Residue replacements in a nanobody against a bacterial isocitrate lyase/phosphoenolpyruvate mutase family protein

Target, an isocitrate lyase/phosphoenolpyruvate mutase family protein from Bacteria, possibly one domain of it: MLPIIADGEAGFGGPLNVFELTKKFIKAGAAGVHFEDQLASEKKCGHMGGKVLIPTSQAVKNLKAARLAADIADVPLIILARTDANAAKLITNDHDENDKPFLTGERSPEGFYYVKSGIDQAISRGLAYAPYSDLIWCETATPNLEEAKKFADAIHKKYPGKLLAYNCSPS
Binder, the starting nanobody: QVQLVESGGGLVQAEGSLRLSCLVSGDIFGRAYNGWYRQAPGKQREFVARIYQAGDKDYADSVRGRFTISKDNSKKTLYLQMGSLQPEDTAVYYCRLYIFGFYWGQGTQVTVSS

Predicted structure:
Amino acid sequence: MLPIIADGEAGFGGPLNVFELTKKFIKAGAAGVHFEDQLASEKKCGHMGGKVLIPTSQAVKNLKAARLAADIADVPLIILARTDANAAKLITNDHDENDKPFLTGERSPEGFYYVKSGIDQAISRGLAYAPYSDLIWCETATPNLEEAKKFADAIHKKYPGKLLAYNCSPS
Amino acid sequence: QVQLVESGGGLVQAEGSLRLSCLVSGDIFGRAYNGWYRQAPGKQREFVARIYQAGDKDYADSVRGRFTISKDNSKKTLYLQMGSLQPEDTAVYYCRLYIFGFYWGQGTQVTVSS
């Protein structure tokens, strides 16, 4: 029987929803689950300004909620953390210390905060997610070997052997 | 091969304290998610506590505030400090490591008398 990795998307509103969703995926026989760090409501509404990140600390809380659900179920669930920070130019607030270095100081019309997208933002997210996930998935629109190497080197410097994925989804 | 050996269990009176230790052989300790589970007679095995690679911790509601998980990476040892013990804490306590699968110890008995 082939293992199945379920798509948890953006966690549907936070760690309580992630916890309950993860329990349902476990009951359905999933071998793993992946979650991303985009704001769920904006993703579904097709936000005109592009991807909107949740705070790094919120994404970490979601990953921990998934691991807690797996621990309570006594299931060795594989948890994959997807970051969209390479392309994302917006974030929901400006309070997280991990996010502050990327703030531009400008606000969007909807009240979100502009951030400097790029591999450095993705590395920051990857480093924060590494202790809470089995694999870190960096999403990108354009393949770039030097970018992929920079991501891998930075993560592996601190977390040797962490599994990584670098995915291109051209738009 | 990876082996996990628990120690520190025993008989203790209610409101007492114990410290459990789990010595891990092998090279996965620093990269694994480390935790404690327990199983009382006739019940399912239940999660007690976990410590992440970054050092932050999760606890079951039934032990929050009374138990403290910790680790020493240089000694490859996981600890569970148990305080304010109650008869319902009586169980076999298991050390568990997760890295793409589970590694279990043989367990150590904790018995709390009233």

Both chains are numbered sequentially from their first residue. The site on the target joins a helix (Lys64, Arg67, Leu68, Asp71, Ile72), the loop after it (Asp74 to Leu77), a second loop (Pro131 to Asp134) and, at the edge, Pro160, Lys162 and Leu163. It mixes charge, exposed backbone and small greasy patches.

How does the starting nanobody meet it? In the model, CDR1 and CDR2 cover the helix and the Pro131 loop, and CDR3 reaches the Asp74 to Leu77 loop, Asp134 and Leu163. Three framework residues help: Tyr37 hydrogen-bonds to the backbone of Asp71, Arg45 forms a salt bridge with Asp74, and Phe47 packs against Leu68, Asp71 and Ile72.

The structures and the outcomes here all come from computational models, and no experiment has tested them. Each mutant below is compared with the best design so far.

Problem: Tyr33 is in CDR1 and Tyr98 in CDR3. What happens when both aromatic rings give way to aliphatic side chains, Y33I with Y98L?

Solution: The mutant ranks far worse, and the starting design stays the best. Tyr33 packed on Arg67, Pro131 and Tyr132 and hydrogen-bonded to the backbone of Pro131 and Ser133. Tyr98 packed on Arg67, Pro76 and Asp134, with hydrogen bonds to Asp134 and the backbone of Leu77. The model finds no reliable placement for the mutant. A likely reason is that Ile and Leu cannot make side-chain hydrogen bonds.

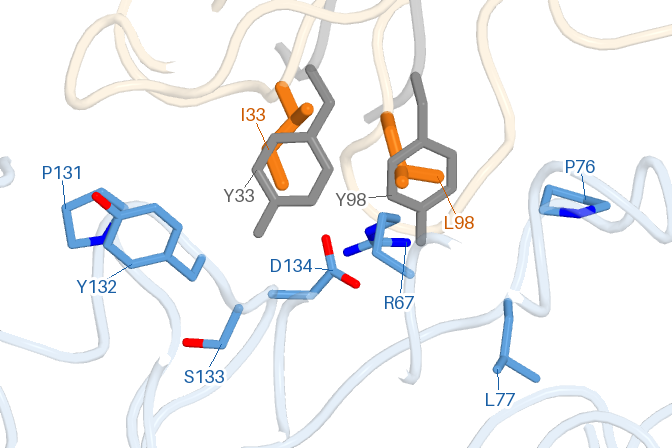
Y33I and Y98L beside target residues Arg67, Pro76, Leu77, Pro131, Tyr132, Ser133 and Asp134, with the old side chains gray, the new ones orange and the target blue. Each close-up shows one of several predicted models, with close polar atoms joined by dashes; the description keeps to bonds found in a majority of the models.

Problem: Now consider two residues at the rim, Arg31 in CDR1 and Gly101 in CDR3. What do the replacements R31S and G101P do together?

Solution: Predicted binding is far weaker, so the best design so far is unchanged. That is a large drop for two residues that only grazed the target, Arg31 at Pro160 and Gly101 at Pro76. The contacts do not explain it. Proline is much more rigid than glycine and may disturb CDR3, but the pair was not separated.

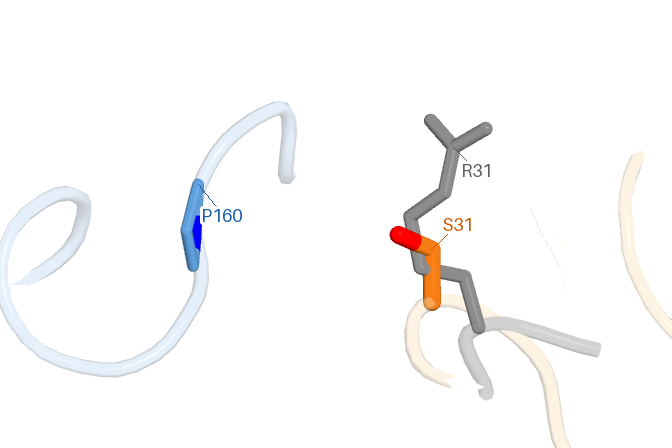
R31S beside target residue Pro160.

Problem: Suppose Tyr33 becomes a small polar residue while Tyr52, in CDR2, becomes another ring: Y33N with Y52H. Is polarity enough at 33?

Solution: This mutant is predicted to bind worse, and it is not kept. His52 still packs on Lys64 and Tyr132, as Tyr52 did. Asn33 only skims Arg67 and Pro131, and the hydrogen bonds to the backbone of Pro131 and Ser133 are gone. The visible loss is therefore at 33, probably because Asn is too small to fill the space of Tyr, though His52 may also contribute.

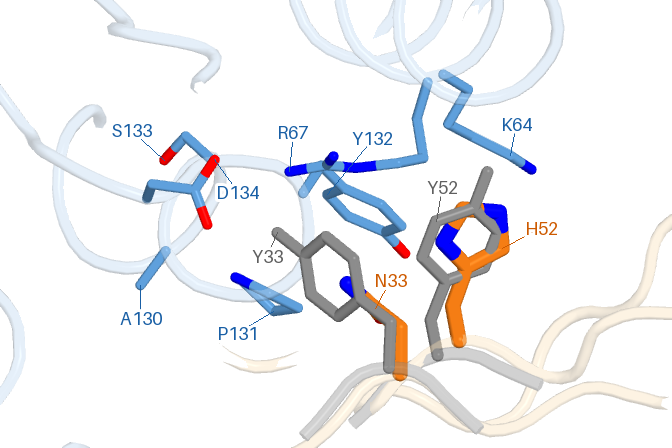
Y33N and Y52H beside target residues Lys64, Arg67, Pro131, Tyr132 and Ser133.

Problem: What if Tyr52 is cut back to a methyl group while Phe100, in CDR3, gains a hydroxyl? The replacements are Y52A and F100Y.

Solution: It ranks far worse, leaving the best design so far in place. Tyr52 had packed on Lys64 and Tyr132, and Phe100 on Asp134 and Leu163. The mutant's pose is too uncertain to show what replaces those contacts. Alanine surely offers less surface than tyrosine, which may be part of the answer. How much F100Y matters is unknown.

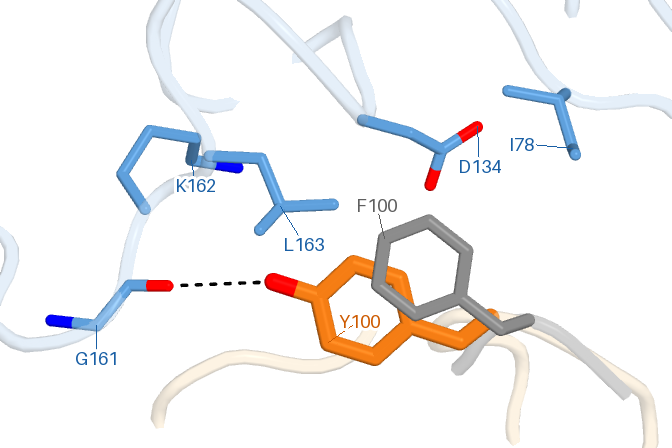
F100Y beside target residues Ile78, Asp134, Lys162 and Leu163.

Problem: Tyr52 and its neighbor Gln53 both lie in CDR2. What follows from making both more hydrophobic, Y52F with Q53L?

Solution: Predicted binding is stronger, and this mutant becomes the best design so far. Phe52 keeps Lys64 and Tyr132 and adds packing on Arg67. Leu53 keeps Pro131 but gives up Tyr159. Elsewhere, Tyr37 and Trp104 now pack on Asp74, and Asp56 on Lys64. Tyr52 had no recorded hydrogen bond, so losing its hydroxyl may cost little. The two replacements share the credit.

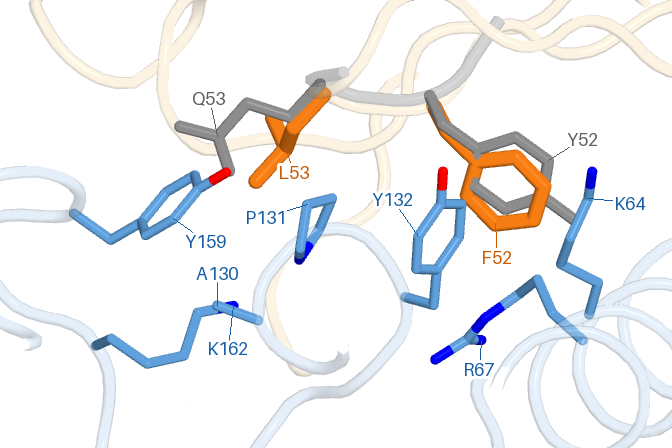
Y52F and Q53L beside target residues Lys64, Arg67, Pro131, Tyr132 and Tyr159.

Problem: Position 53 now holds Leu. Would a larger aromatic do there, if Tyr98 becomes branched and aliphatic at the same time? This is L53Y with Y98I.

Solution: The mutant is predicted to bind far worse and is dropped. Leu53 had packed on Pro131, while Tyr98 held Arg67, Pro76, Asp134 and the backbone of Leu77. No trustworthy pose emerges. Ile98 cannot replace the side-chain hydrogen bonds of Tyr98, which is a plausible cause, but L53Y could be at fault too.

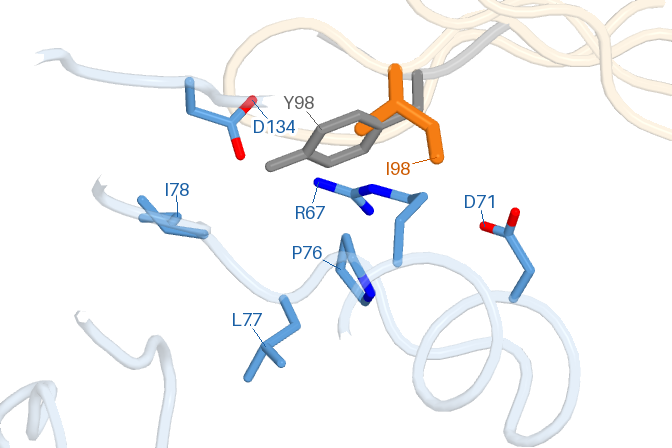
Y98I beside target residues Arg67, Pro76, Leu77 and Asp134.

Problem: Asp134 is acidic, so could a basic residue serve at 98? Take Y98R, together with D58V in CDR2.

Solution: It ranks far worse, and the best design so far stands. Arg98 does form a salt bridge with Asp134 and hydrogen bonds to the backbone of Pro76 and Leu77. However, it also brings positive charge close to Arg67, where Tyr98 had packed, and Arg50 now sits near Arg67 as well. Phe47 loses Leu68 and Phe100 loses Asp134. Repulsion between like charges probably outweighs the new salt bridge. Position 58 touches Leu68 only lightly before and after.

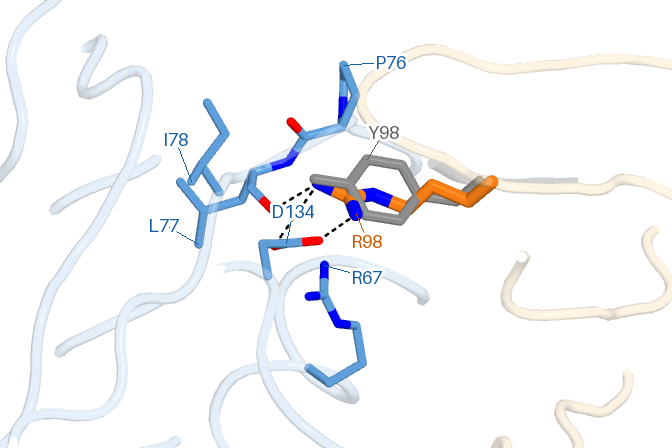
Y98R beside target residues Arg67, Pro76, Leu77 and Asp134.

Problem: Can a bigger aromatic stand in for Tyr33? The replacement Y33W comes with R31K.

Solution: Predicted binding is far weaker, so neither replacement is carried forward. Trp33 packs on Arg67, Pro131 and Tyr132 and even adds Ser133, yet the hydrogen bonds to the backbone of Pro131 and Ser133 disappear. Lys31 has no lasting contact, where Arg31 had only a slight one. This suggests that packing alone does not make up for the lost hydrogen bonds of Tyr33.

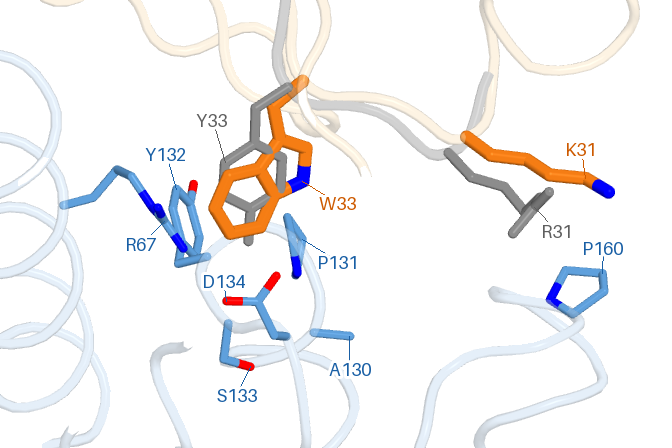
Y33W and R31K beside target residues Arg67, Pro131, Tyr132, Ser133 and Pro160.

Problem: What does a long, positively charged side chain do at 33, with a bulkier residue at 54 in CDR2? Here the replacements are Y33R and A54V.

Solution: The mutant is predicted to bind far worse, and the best design so far remains. Tyr33 had its usual contacts, and Ala54 packed on Pro131. The model does not settle on a pose, so new contacts cannot be read. Arg33 would replace a ring that lies against Arg67, and like charges there are a reasonable suspect. A54V remains untested on its own.

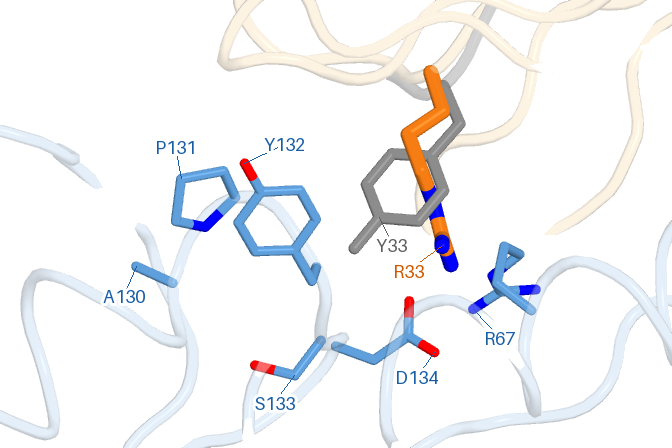
Y33R, laid onto the earlier design's pose, beside target residues Arg67, Pro131, Tyr132 and Ser133.

Problem: Serine keeps a hydroxyl but loses the ring. How does Y33S fare, combined with F52L?

Solution: This one ranks far worse and is set aside. Two aromatic rings vanish at once: Tyr33, over Arg67, Pro131 and Tyr132, and Phe52, over Lys64, Arg67 and Tyr132. The modelled complex is too unsure to show what remains. The loss of aromatic surface is the simplest explanation, without saying which position costs more.

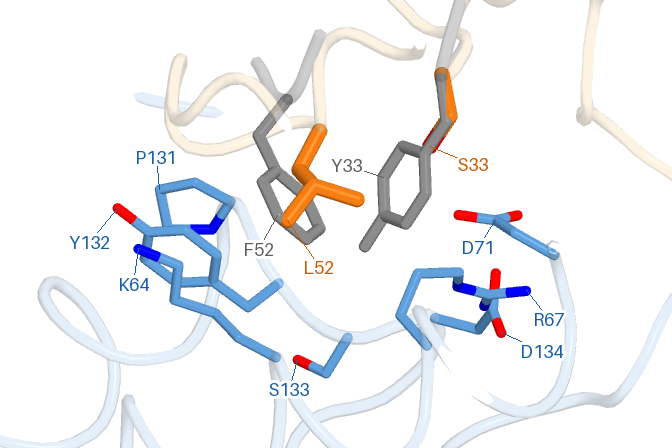
Y33S and F52L, laid onto the earlier design's pose, beside target residues Lys64, Arg67, Pro131, Tyr132 and Ser133.

Problem: Arg50 in CDR2 and Arg96 in CDR3 both face Asp71. What if one keeps its charge and the other loses it, as in R50K with R96N?

Solution: Predicted binding is far weaker, and the best design so far holds its place. Both arginines had formed salt bridges with Asp71, and Arg50 also packed on it. The mutant gives no dependable pose. Asn96 is neutral and cannot form a salt bridge, which likely hurts. Whether Lys50 would be tolerated alone is not shown.

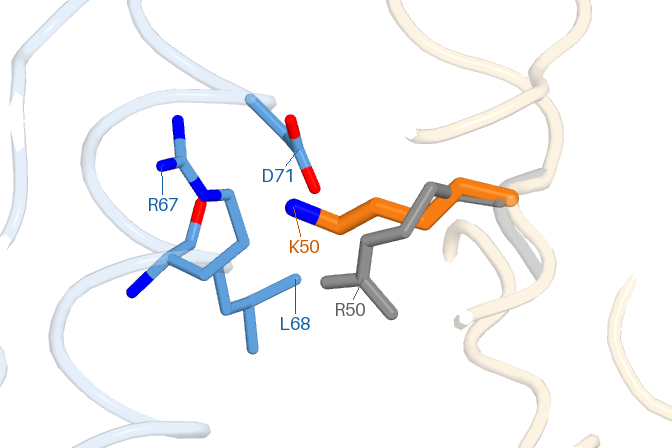
R50K, laid onto the earlier design's pose, beside target residues Arg67, Leu68 and Asp71.

Problem: Phe52 and Phe102, the latter in CDR3, are both flat rings. Could branched aliphatic residues take over, F52I with F102V?

Solution: It is predicted to bind far worse, and both phenylalanines stay. Phe52 had covered Lys64, Arg67 and Tyr132, and Phe102 had covered Asp74, Val75 and Pro76. The new arrangement cannot be modelled with confidence. Ile and Val are still hydrophobic, so the missing feature is probably the size and flatness of the rings.

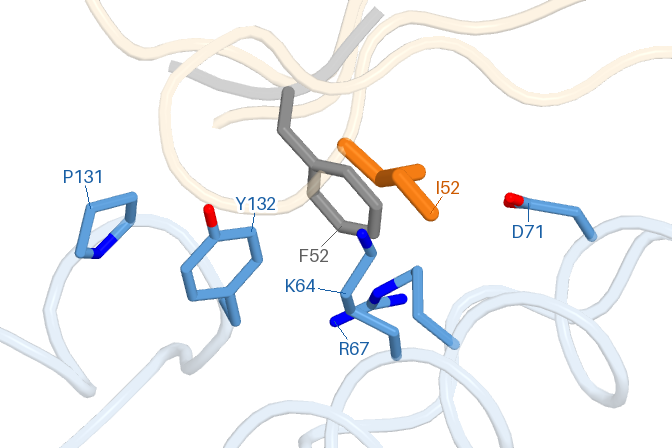
F52I, laid onto the earlier design's pose, beside target residues Lys64, Arg67 and Tyr132.

Problem: What happens at the tip of CDR3 when it turns more polar, with G101D and F102H?

Solution: The mutant ranks worse and is not adopted. His102 keeps Pro76 but loses Asp74 and Val75, and Asp101 finds no stable partner. The changes spread: Arg96 trades its salt bridge with Asp71 for one with Asp74, Tyr33 loses its hydrogen bond to the backbone of Pro131, and Phe100 leaves Asp134. A smaller, more polar ring may simply cover this loop less well.

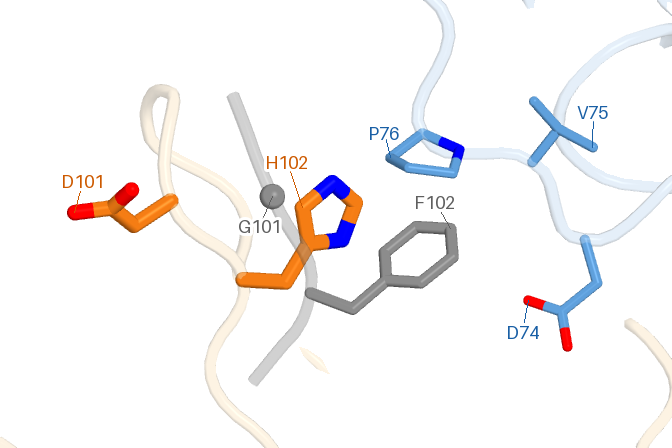
F102H and G101D beside target residues Asp74, Val75 and Pro76.

Problem: Can neutral amides do the work of Asp56, in CDR2, and Tyr98? The replacements are D56N and Y98Q.

Solution: Predicted binding is far weaker, and the best design so far is kept. Asp56 had a salt bridge with Lys64 and a hydrogen bond to Tyr132, and Tyr98 had its packing and hydrogen bonds. The pose is no longer defined. Asn56 has no charge to offer Lys64, and Gln98 has no ring, so either could contribute.

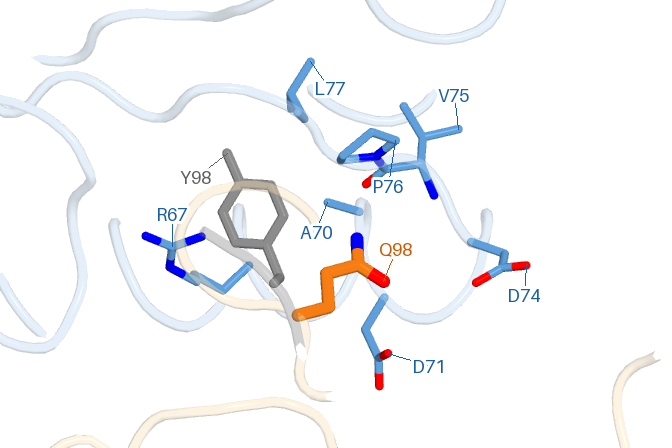
Y98Q beside target residues Arg67, Pro76 and Leu77.

Problem: Finally for CDR3, what if Phe100 loses its ring while Phe102 gains a hydroxyl, as in F100L with F102Y?

Solution: The mutant is predicted to bind better and becomes the best design so far. Leu100 keeps Asp134 and Leu163 but leaves Ile78. Tyr102 keeps Asp74, Val75 and Pro76 and adds a hydrogen bond to the backbone of Val75. Trp104 loses its packing on Asp74. The added hydrogen bond is a likely benefit, though the share due to each replacement is unknown.

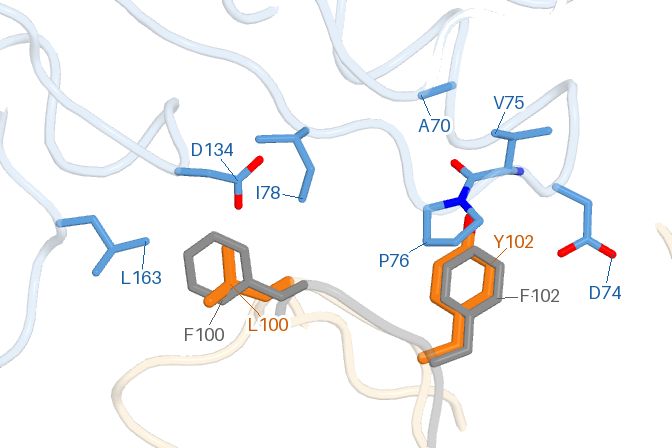
F102Y and F100L beside target residues Asp74, Val75, Pro76, Ile78, Asp134 and Leu163.

The overall best design carries Y52F, Q53L, F100L and F102Y, and it ranks far better than the start: QVQLVESGGGLVQAEGSLRLSCLVSGDIFGRAYNGWYRQAPGKQREFVARIFLAGDKDYADSVRGRFTISKDNSKKTLYLQMGSLQPEDTAVYYCRLYILGYYWGQGTQVTVSS

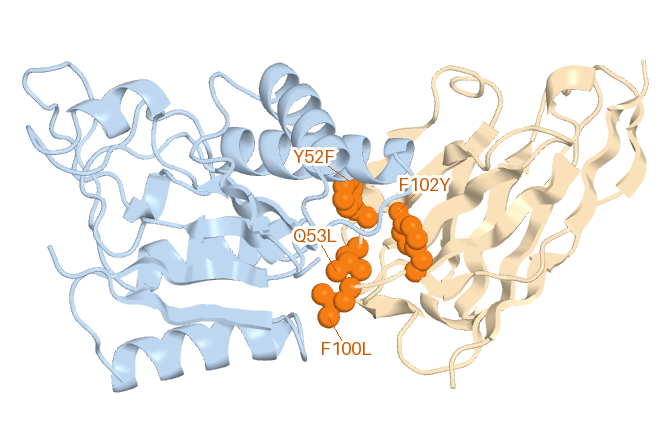
The whole final complex, with the target pale blue, the binder pale orange and the side chains that differ from the start as orange spheres.

So what does this target want from a binder? The predictions favor Tyr at 33 and at 98, where a ring and hydrogen bonds work together. Every replacement tried at either position ranks worse, though always alongside a second one. At 52 they favor a flat aromatic, with Phe in the best design, while Ala, Leu and Ile all appear in far weaker mutants. At 102 they favor Tyr, which covers the Asp74 to Pro76 loop and bonds to its backbone.

Leu suits 53 and 100 in the best design, beside Pro131 and Leu163 respectively. Charge should match: Arg at 50 and 96 for Asp71, Arg45 for Asp74, and Asp56 for Lys64. Arg45 was never varied, and the others were changed only in pairs.

What is best avoided? Extra positive charge near Arg67, small or aliphatic side chains in place of the rings at 33, 52, 98 and 102, and changes at Gly101, where both mutants tried rank worse for reasons that remain unclear.